# Substitutions in a minibinder against sulfhydryl light chain

The binder covers a mostly helical surface of sulfhydryl light chain from Neoheterodontei, where nonpolar side chains lie among charged residues and several loops. The binder has 89 residues and meets this surface chiefly with its third and fourth helices. All structures here are predicted, and every change in binding is computed from them rather than measured.

Target sequence: MGAKVTKSPTKLDKKSVDKLRHLTQEELSEEEIQACFKTYQQSSSSGKSDLTRDEFKNVYRGIFRCDNGEFAEHIFRTFDLNNDGHVDFQEFLLGLCLAGSKDTETKITWAFKVYDIDGDGTISWAEMRNIIKSVCKIVSESVVDQIDHELTRNNQDFRPPALKRTNTVETYEQRDKVAEIADKIFLELDQNKDGFITLEEFRDGAMKIPQVVHLLECVCVADG

Starting binder sequence: MIDLDNIDLDNIDDESFDSFEQRREAFRELYRRYREGGEEARKALARLLRSPKFAREVQENPLKNPENREASLEYISFTIRDGVRELAQ

This is the structural model for those sequences.
Amino acid sequence: MGAKVTKSPTKLDKKSVDKLRHLTQEELSEEEIQACFKTYQQSSSSGKSDLTRDEFKNVYRGIFRCDNGEFAEHIFRTFDLNNDGHVDFQEFLLGLCLAGSKDTETKITWAFKVYDIDGDGTISWAEMRNIIKSVCKIVSESVVDQIDHELTRNNQDFRPPALKRTNTVETYEQRDKVAEIADKIFLELDQNKDGFITLEEFRDGAMKIPQVVHLLECVCVADG
Amino acid sequence: MIDLDNIDLDNIDDESFDSFEQRREAFRELYRRYREGGEEARKALARLLRSPKFAREVQENPLKNPENREASLEYISFTIRDGVRELAQ
């Protein structure tokens, strides 16, 4: 009898709840943690503790009203530290708390972690472009246009990068507005011009260009 | 100051309010009631956030006026908590 019910506690034990409440700085009640756990268990096809990539994306889309799994893919990659294709419950819960935090410093740290895709402690130029592109596919075009406009007003007249016609036949002659947004943000944040943004540079720069954090927040309220 | 007693909370939509300011005030009052345990307020908040006009306004207005940032963060916090609760059902 008992051997065939290998696991499936319907609730986290008290010690686990207490640990998670401490880790989330009591942002979540016991009831909320248990609801997250129930959702997590129901979403796992095997009843195991970890979510697969697709299971995570389905849960993420169900929590947020955005029906776009591309950003969820970036969130998944950020939490899948050992690249084994799974996200454990503690990391899932902490990620939700970071995304929903109302504390400015917490949001800045959260945003840095989202941009730092490979988790090496710096944001590369490619990482910035990847995240910005993913977000801009979710949020409304009017938000993208407004952010582009504000970035231009914050600095002197922005000149588009010189149009370079390579020796190849020009197939695309298109300023990628999304890439321009990413480049403007990166140039402002990379204060020592070494091509990498540290957490300190990011924190200092986010006070001047709040758009770098706000774009990520818009995903949470997008209605796509 | 918005008077929620004159609003049909069961049927909130884009036409229930005349402006973003009214929707923001309605959100803040419903959020206060929700935090005090109001299930009817929770359902009304969910309807308000599903309104396409309000969703767009929540994205745009913190960019225009930083004073709206706190309200935006409250919207996000509610969205996450409500989403988890809905999925657990």
């Amino acid at each position: 009898m008992g051997a065939k019910v290998t696991k499936s506690p319907t609730k986290l034990d008290k010690k686990s709840v207490d640990k998670l409440r401490h880790l989330t700085q009591e942002e979540l009640s016991e009831e909320e943690i248990q609801a997250c756990f129930k959702t997590y268990q129901q979403s796992s096809s095997s009843g195991k503790s970890d979510l697969t990539r697709d299971e995570f994306k389905n849960v993420y889309r169900g929590i947020f009203r955005c029906d776009n799994g591309e950003f969820a893919e970036h969130i998944f990659r950020t939490f899948d530290l050992n690249n084994d294709g799974h996200v454990d419950f503690q990391e899932f819960l902490l990620g939700l708390c970071l995304a929903g935090s109302k504390d400015t410093e917490t949001k800045i740290t959260w945003a840095f972690k989202v941009y730092d895709i490979d988790g090496d402690g710096t944001i590369s130029w490619a990482e910035m472009r990847n995240i910005i592109k993913s977000v801009c596919k979710i949020v409304s075009e009017s938000v993208v246009d407004q952010i582009d406009h504000e970035l231009t007003r914050n600095n002197q007249d922005f000149r588009p990068p010189a149009l370079k016609r390579t020796n190849t036949v020009e197939t695309y002659e298109q300023r990628d507005k999304v890439a321009e947004i990413a480049d403007k943000i990166f140039l402002e944040l990379d204060q020592n011009k070494d091509g990498f943004i540290t957490l300190e540079e990011f924190r200092d720069g986010a006070m001047k260009i709040p758009q770098v954090v706000h774009l990520l927040e818009c995903v949470c309220v997008a209605d796509g | 100051m918005i008077d929620l007693d004159n609003i049909d909370l069961d049927n909130i939509d884009d036409e229930s309010f005349d402006s973003f300011e009214q929707r923001r005030e309605a959100f803040r009052e419903l959020y206060r009631r929700y935090r005090e345990g109001g299930e009817e307020a929770r359902k009304a908040l969910a309807r308000l956030l599903r309104s396409p006009k309000f969703a767009r306004e929540v994205q745009e207005n913190p960019l225009k006026n930083p004073e709206n940032r706190e309200a935006s963060l409250e919207y996000i916090s509610f969205t996450i908590r409500d989403g988890v609760r809905e999925l657990a059902q």

## Round 1: p.Gln59Ile

Gln59, in binder helix 3, lies against target Val143, Cys218 and Val221, and its backbone hydrogen-bonds to His214. The p.Gln59Ile variant is predicted to bind far worse. It has no reliable placement on the target, so the cause is uncertain, though a branched, nonpolar side chain may fit poorly here. The starting design remains the running best.

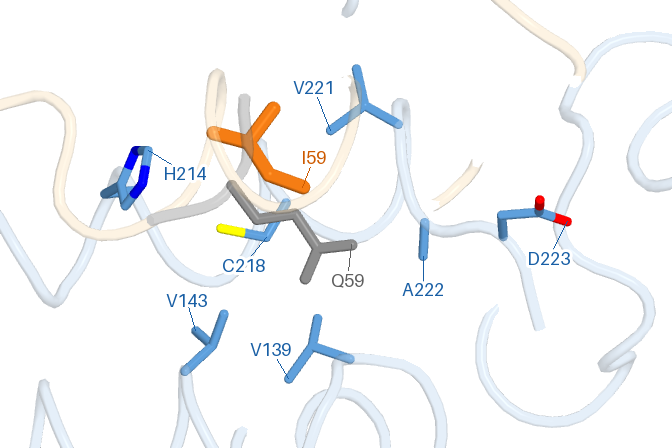
p.Gln59Ile overlaid on the earlier pose near target Val143, Cys218 and Val221, with the old side chain gray, the new one orange and target residues blue. Dashes in these pictures mark polar contacts in a single prediction; some don't hold up in repeat predictions, and the text doesn't count them.

## Round 2: p.Val84Ile

Val84, in binder helix 4, rests on target Ala35, Cys36 and Ile63. With p.Val84Ile, predicted binding gets better. Isoleucine keeps those partners and adds a backbone hydrogen bond to target Thr39, while binder Tyr34 and Arg35 gain hydrogen bonds to target Glu32 and Glu27. The extra carbon probably fills this nonpolar patch more fully. The substitution is carried forward.

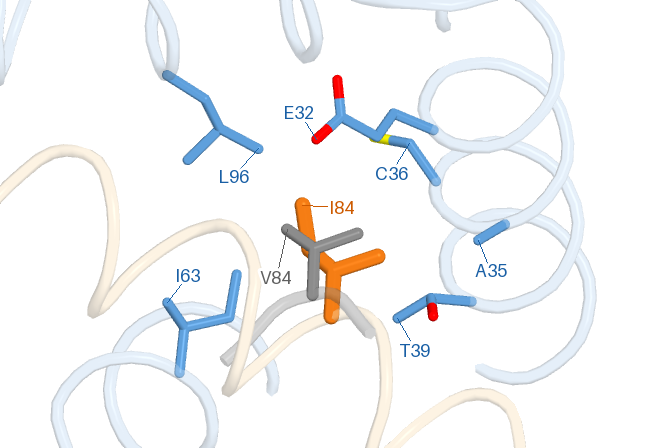
p.Val84Ile beside target Ala35, Cys36, Thr39 and Ile63.

## Round 3: p.Gln59Glu

Binder Gln59 now touches target Val143 and Val221. Adding p.Gln59Glu is expected to make binding far weaker. No dependable pose emerges, so contacts cannot explain the drop, and the running best keeps glutamine.

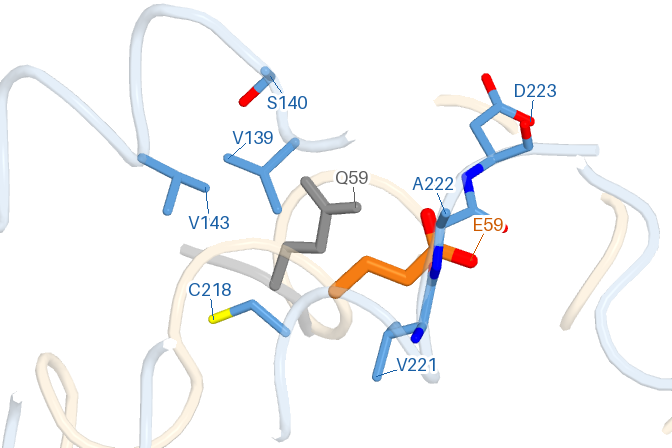
p.Gln59Glu overlaid on the earlier pose, near target Val143, Val221 and Asp223.

## Round 4: p.Glu60Tyr

Glu60, in binder helix 3, touches and hydrogen-bonds to target Ser142. The prediction is that p.Glu60Tyr weakens binding. Tyrosine finds no lasting partner, and binder Gln59 and Leu63 lose contact with target Val143 and Gln146, respectively. Losing the polar link may loosen this stretch of helix. Glutamate stays.

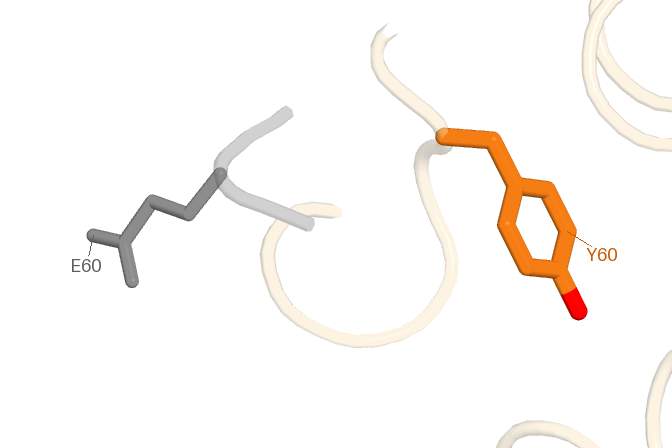
p.Glu60Tyr with the old binder overlaid on the new pose and no target residue near enough to draw.

## Round 5: p.Ser77His

Ser77, in binder helix 4, only grazes target Gly100. The p.Ser77His variant binds worse in the model. Histidine brushes target Glu27, Gly100 and Lys102, while binder Thr79 parts from target Phe64 and binder Arg35 loses its hydrogen bond to target Glu27. The larger ring may nudge the helix out of position. Serine is retained.

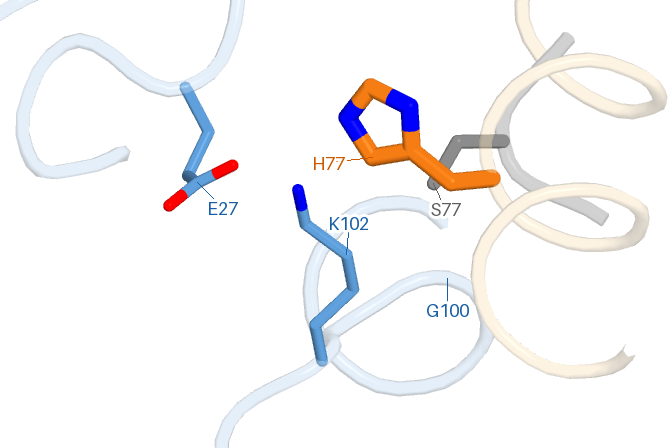
p.Ser77His near target Glu27, Gly100 and Lys102.

## Round 6: p.Gly83Leu

Gly83, in binder helix 4, makes faint contact with target Ile63 and Arg65. When it comes to p.Gly83Leu, computed binding gets far worse. Leucine leans on Ile63, but binder Arg35 and Thr79 lose the same contacts as in the previous round. Its modest packing apparently fails to pay for that disturbance, and the running best is unchanged.

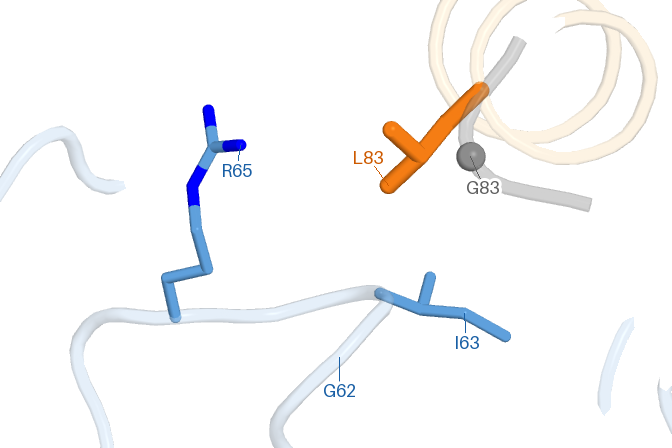
p.Gly83Leu beside target Gly62, Ile63 and Arg65.

## Round 7: p.Glu70Arg

Glu70, in binder helix 4, lies against target Lys102. Adding p.Glu70Arg is predicted to make binding much weaker. The variant has no trustworthy pose, but replacing a negative charge with a positive one beside lysine plausibly causes repulsion. The substitution is dropped.

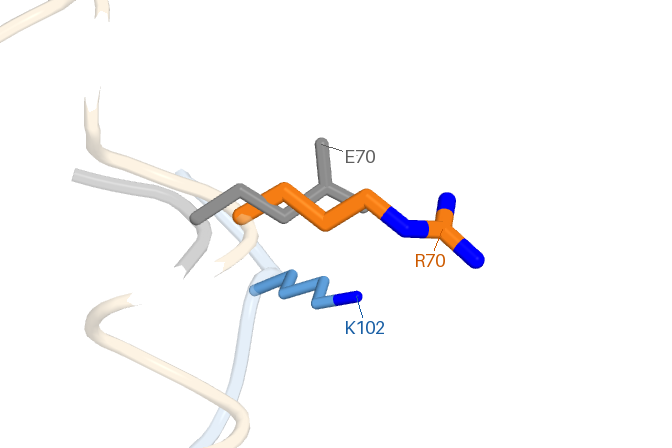
p.Glu70Arg overlaid on the earlier pose, with target Lys102.

## Round 8: p.Ile76Pro

Ile76, in binder helix 4, nestles among target Ala99, Gly100, Glu217, Cys220 and Val221. The model suggests that p.Ile76Pro greatly weakens binding. The variant cannot be placed with confidence. Proline lacks the backbone hydrogen that a helix needs, so it probably distorts helix 4 while also removing a well-packed side chain. Isoleucine stays.

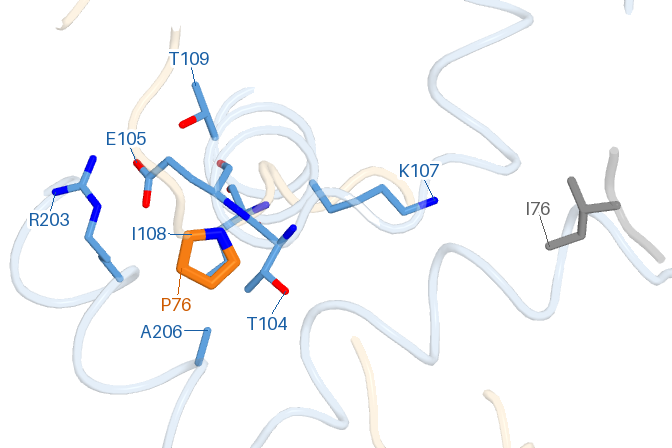
p.Ile76Pro overlaid on the earlier pose, with target Thr104, Lys107, Ile108 and Arg203 among the residues drawn.

## Round 9: p.Glu86Ala

Glu86, in binder helix 4, forms a salt bridge with target Arg65. The p.Glu86Ala variant is predicted to bind about as well. Alanine has no consistent partner, and binder Ile84 slips away from target Ile63. The bridge seems to contribute little, as is common where water competes for charges. The running best keeps glutamate.

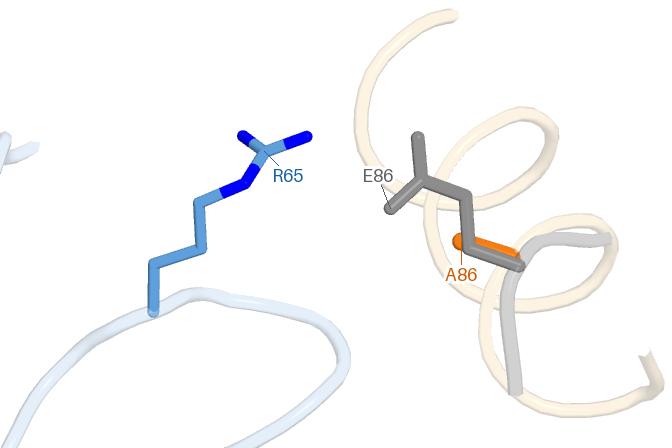
p.Glu86Ala near target Arg65.

## Round 10: p.Ala55Lys

Ala55, in binder helix 3, just reaches target Val221. With p.Ala55Lys, modelled binding gets better. Lysine lies along target Val221 and Asp223 and forms a salt bridge with the latter. A long hydrocarbon stem with a positive tip likely suits this pairing of nonpolar and acidic residues. Lys55 joins Ile84 in the running best.

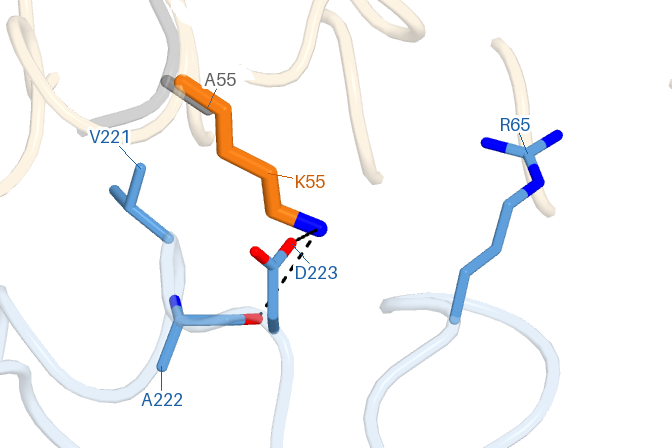
p.Ala55Lys beside target Val221, Ala222 and Asp223.

## Round 11: p.Gln59Glu

Binder Gln59 now contacts target Val139, Val143 and Val221 and hydrogen-bonds to both the backbone and side chain of Ser140. Adding p.Gln59Glu is expected to make binding far weaker. Glutamate keeps the bond to that backbone and the packing with Val143 and Val221, while binder Arg35 loses its salt bridge to target Glu27. A charge among valines may be costly in this arrangement. Glutamine is retained.

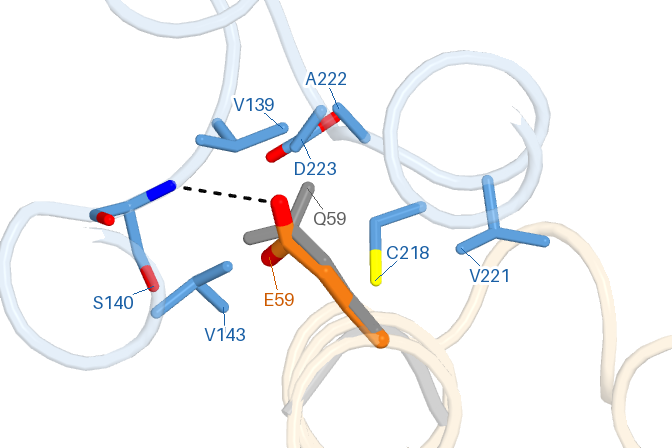
p.Gln59Glu among target Val139, Ser140, Val143 and Val221.

## Round 12: p.Pro62Ala

Pro62, in binder helix 3, lightly brushes target His214. The prediction is that p.Pro62Ala strengthens binding. Alanine only grazes target Cys218. The backbone of binder Glu60 gains a hydrogen bond to target Gln146, while binder Lys55 loses target Asp223 and binder Gln59 loses its bond to the side chain of target Ser140.

These contacts do not clearly explain the gain, but removing proline may let the helix settle more comfortably. Ala62 is carried forward.

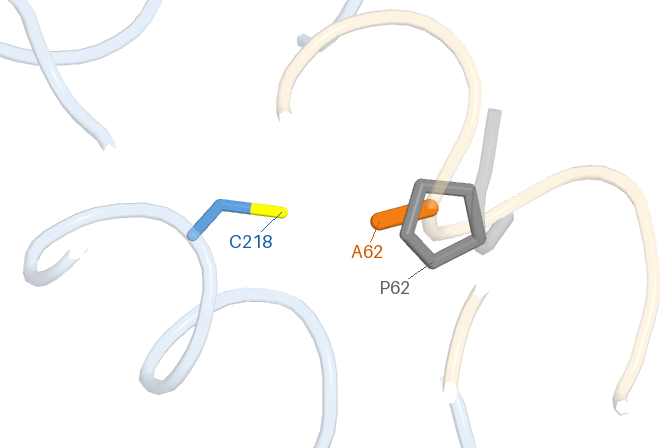
p.Pro62Ala near target Cys218.

## Round 13: p.Gly83Arg

Binder Gly83 still scarcely meets target Ile63 and Arg65. The p.Gly83Arg variant binds about as well in the model. Arginine hydrogen-bonds to the target backbone at Ile63, Cys220 and Ala222 and pairs with Asp223, but it also sits against the positively charged Arg65.

Binder Lys55 trades target Val221 and Ala222 for Asp223. The polar bonds, which leucine cannot make, may offset the costs of bulk and repulsion. The running best keeps glycine.

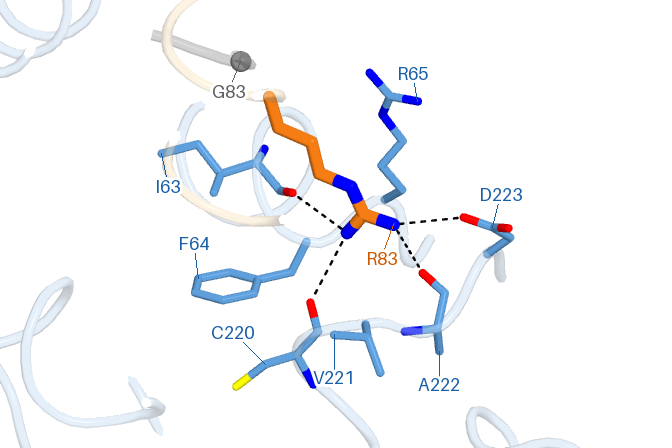
p.Gly83Arg among target Ile63, Arg65, Cys220, Ala222 and Asp223.

## Round 14: p.Ser72Tyr

Ser72, in binder helix 4, has marginal contact with target Val221. As for p.Ser72Tyr, predicted binding gets worse. Tyrosine presses on target His214 and Glu217 and hydrogen-bonds to the backbone of Glu217 and Cys218. However, binder Val58 and Gln59 lose target Val221 and Val139, respectively, so the ring may displace more useful packing than it supplies. Serine stays.

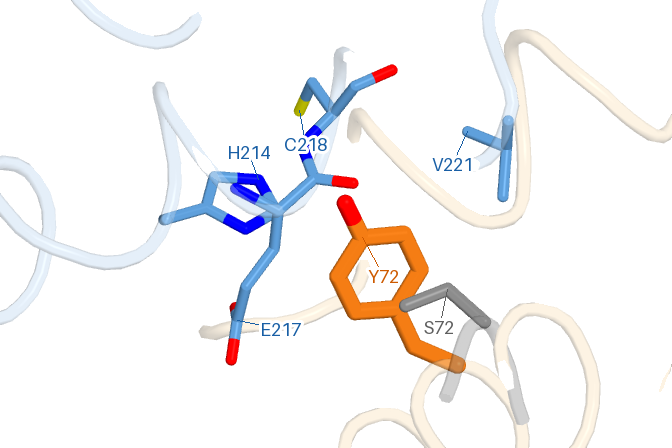
p.Ser72Tyr beside target His214, Glu217, Cys218 and Val221.

## Round 15: p.Gln59Glu

With Ala62 in place, binder Gln59 touches target Val139, Val143 and Val221 and bonds only to the backbone of Ser140. Adding p.Gln59Glu should make little difference to binding, according to the model. Glutamate keeps that bond and lies against target Ser140, Val143, Val221 and Ala222, while binder Glu60 loses Ser140.

The cost of this charge seems to depend on the surrounding structure, and here there is no bond to the serine side chain to lose. The substitution is not adopted.

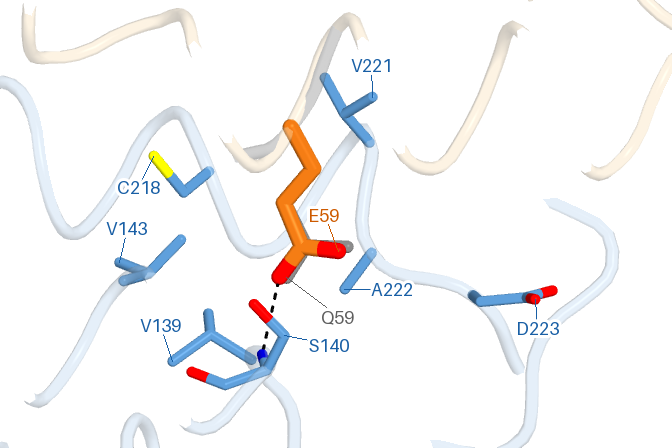
p.Gln59Glu among target Ser140, Val143, Val221 and Ala222.

## Round 16: p.Ile12Leu

Ile12 sits in a binder loop with no persistent target contact. The expectation is that p.Ile12Leu leaves binding essentially unchanged. Leucine also stays clear of the target, which probably explains why this conservative swap matters so little. The running best stands.

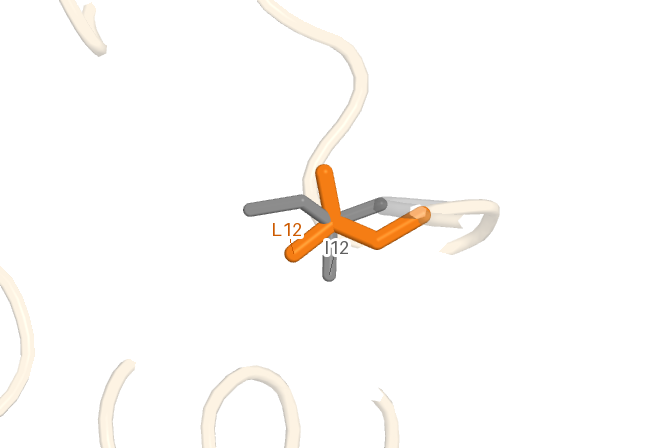
p.Ile12Leu, with no target residue near enough to draw.

## Round 17: p.Glu74Asp

Glu74, in binder helix 4, rests on target Lys102 and forms a salt bridge with it. The p.Glu74Asp variant is computed to bind about as well. The shorter aspartate gives up the packing but keeps the bridge, and binder Arg56 gains one to target Asp223. Either acid appears able to serve here, and glutamate remains.

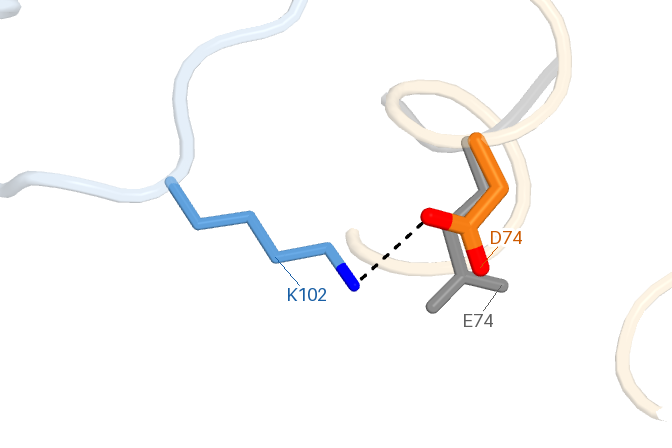
p.Glu74Asp beside target Lys102.

## Round 18: p.Glu86Ala

Binder Glu86 now only skims target Arg65. With p.Glu86Ala, predicted binding stays about where it was. Alanine makes similarly faint contact, again suggesting that this side chain contributes little. The substitution is not kept.

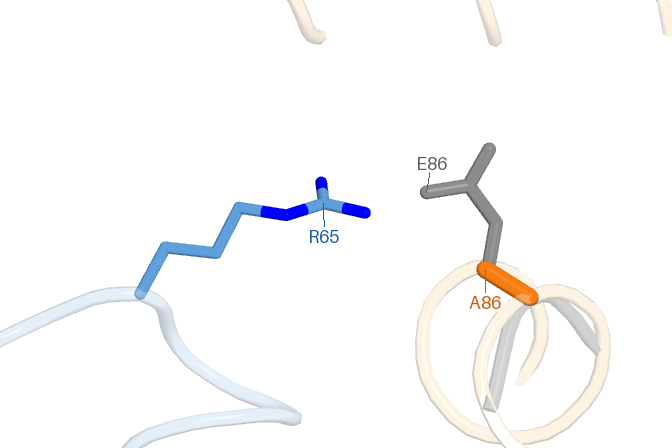
p.Glu86Ala with target Arg65.

## The design with p.Ala55Lys + p.Pro62Ala + p.Val84Ile

The best design overall carries these three substitutions. It is predicted to bind far better than the start, and its interface is modelled with confidence.

Final binder sequence: MIDLDNIDLDNIDDESFDSFEQRREAFRELYRRYREGGEEARKALARLLRSPKFKREVQENALKNPENREASLEYISFTIRDGIRELAQ

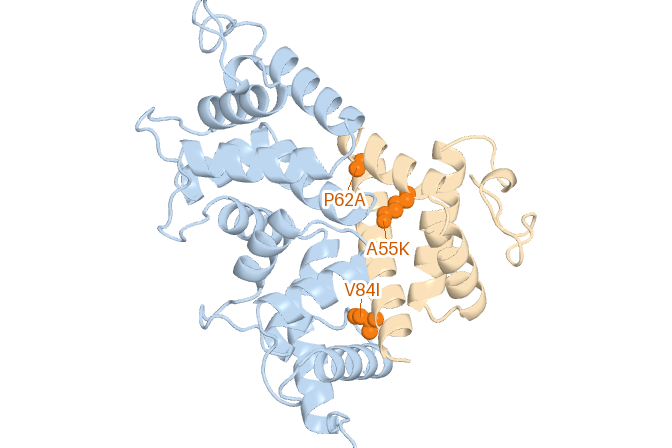
The whole final complex, with the target pale blue, the binder pale orange and the side chains that differ from the start as orange spheres.

## What this target wants from a binder

The predictions favor a nonpolar face on binder helix 4. Ile76 sits between target Ala99 and Val221, Ile80 covers target Ile63, Phe64 and Leu96, and position 84 does better with isoleucine than valine against target Ala35 and Cys36. Complementary charges flank this face, with binder Glu70 and either acid at 74 beside target Lys102. Binder Arg69 and Arg81 pair with target Glu217 and Glu32, though no round tests them.

On binder helix 3, the predictions favor lysine at 55 near target Val221, glutamate over tyrosine at 60, and alanine over proline at 62. Glutamine is the safest choice at 59, where glutamate is tolerated only in the design carrying Ala62.

They disfavor isoleucine at binder position 59, arginine at 70, proline at 76, rings in place of Ser72 or Ser77, and leucine at 83, while the swaps at 12 and 86 matter little. New contacts alone do not ensure better predicted binding, since a side chain can gain partners while its neighbors lose theirs.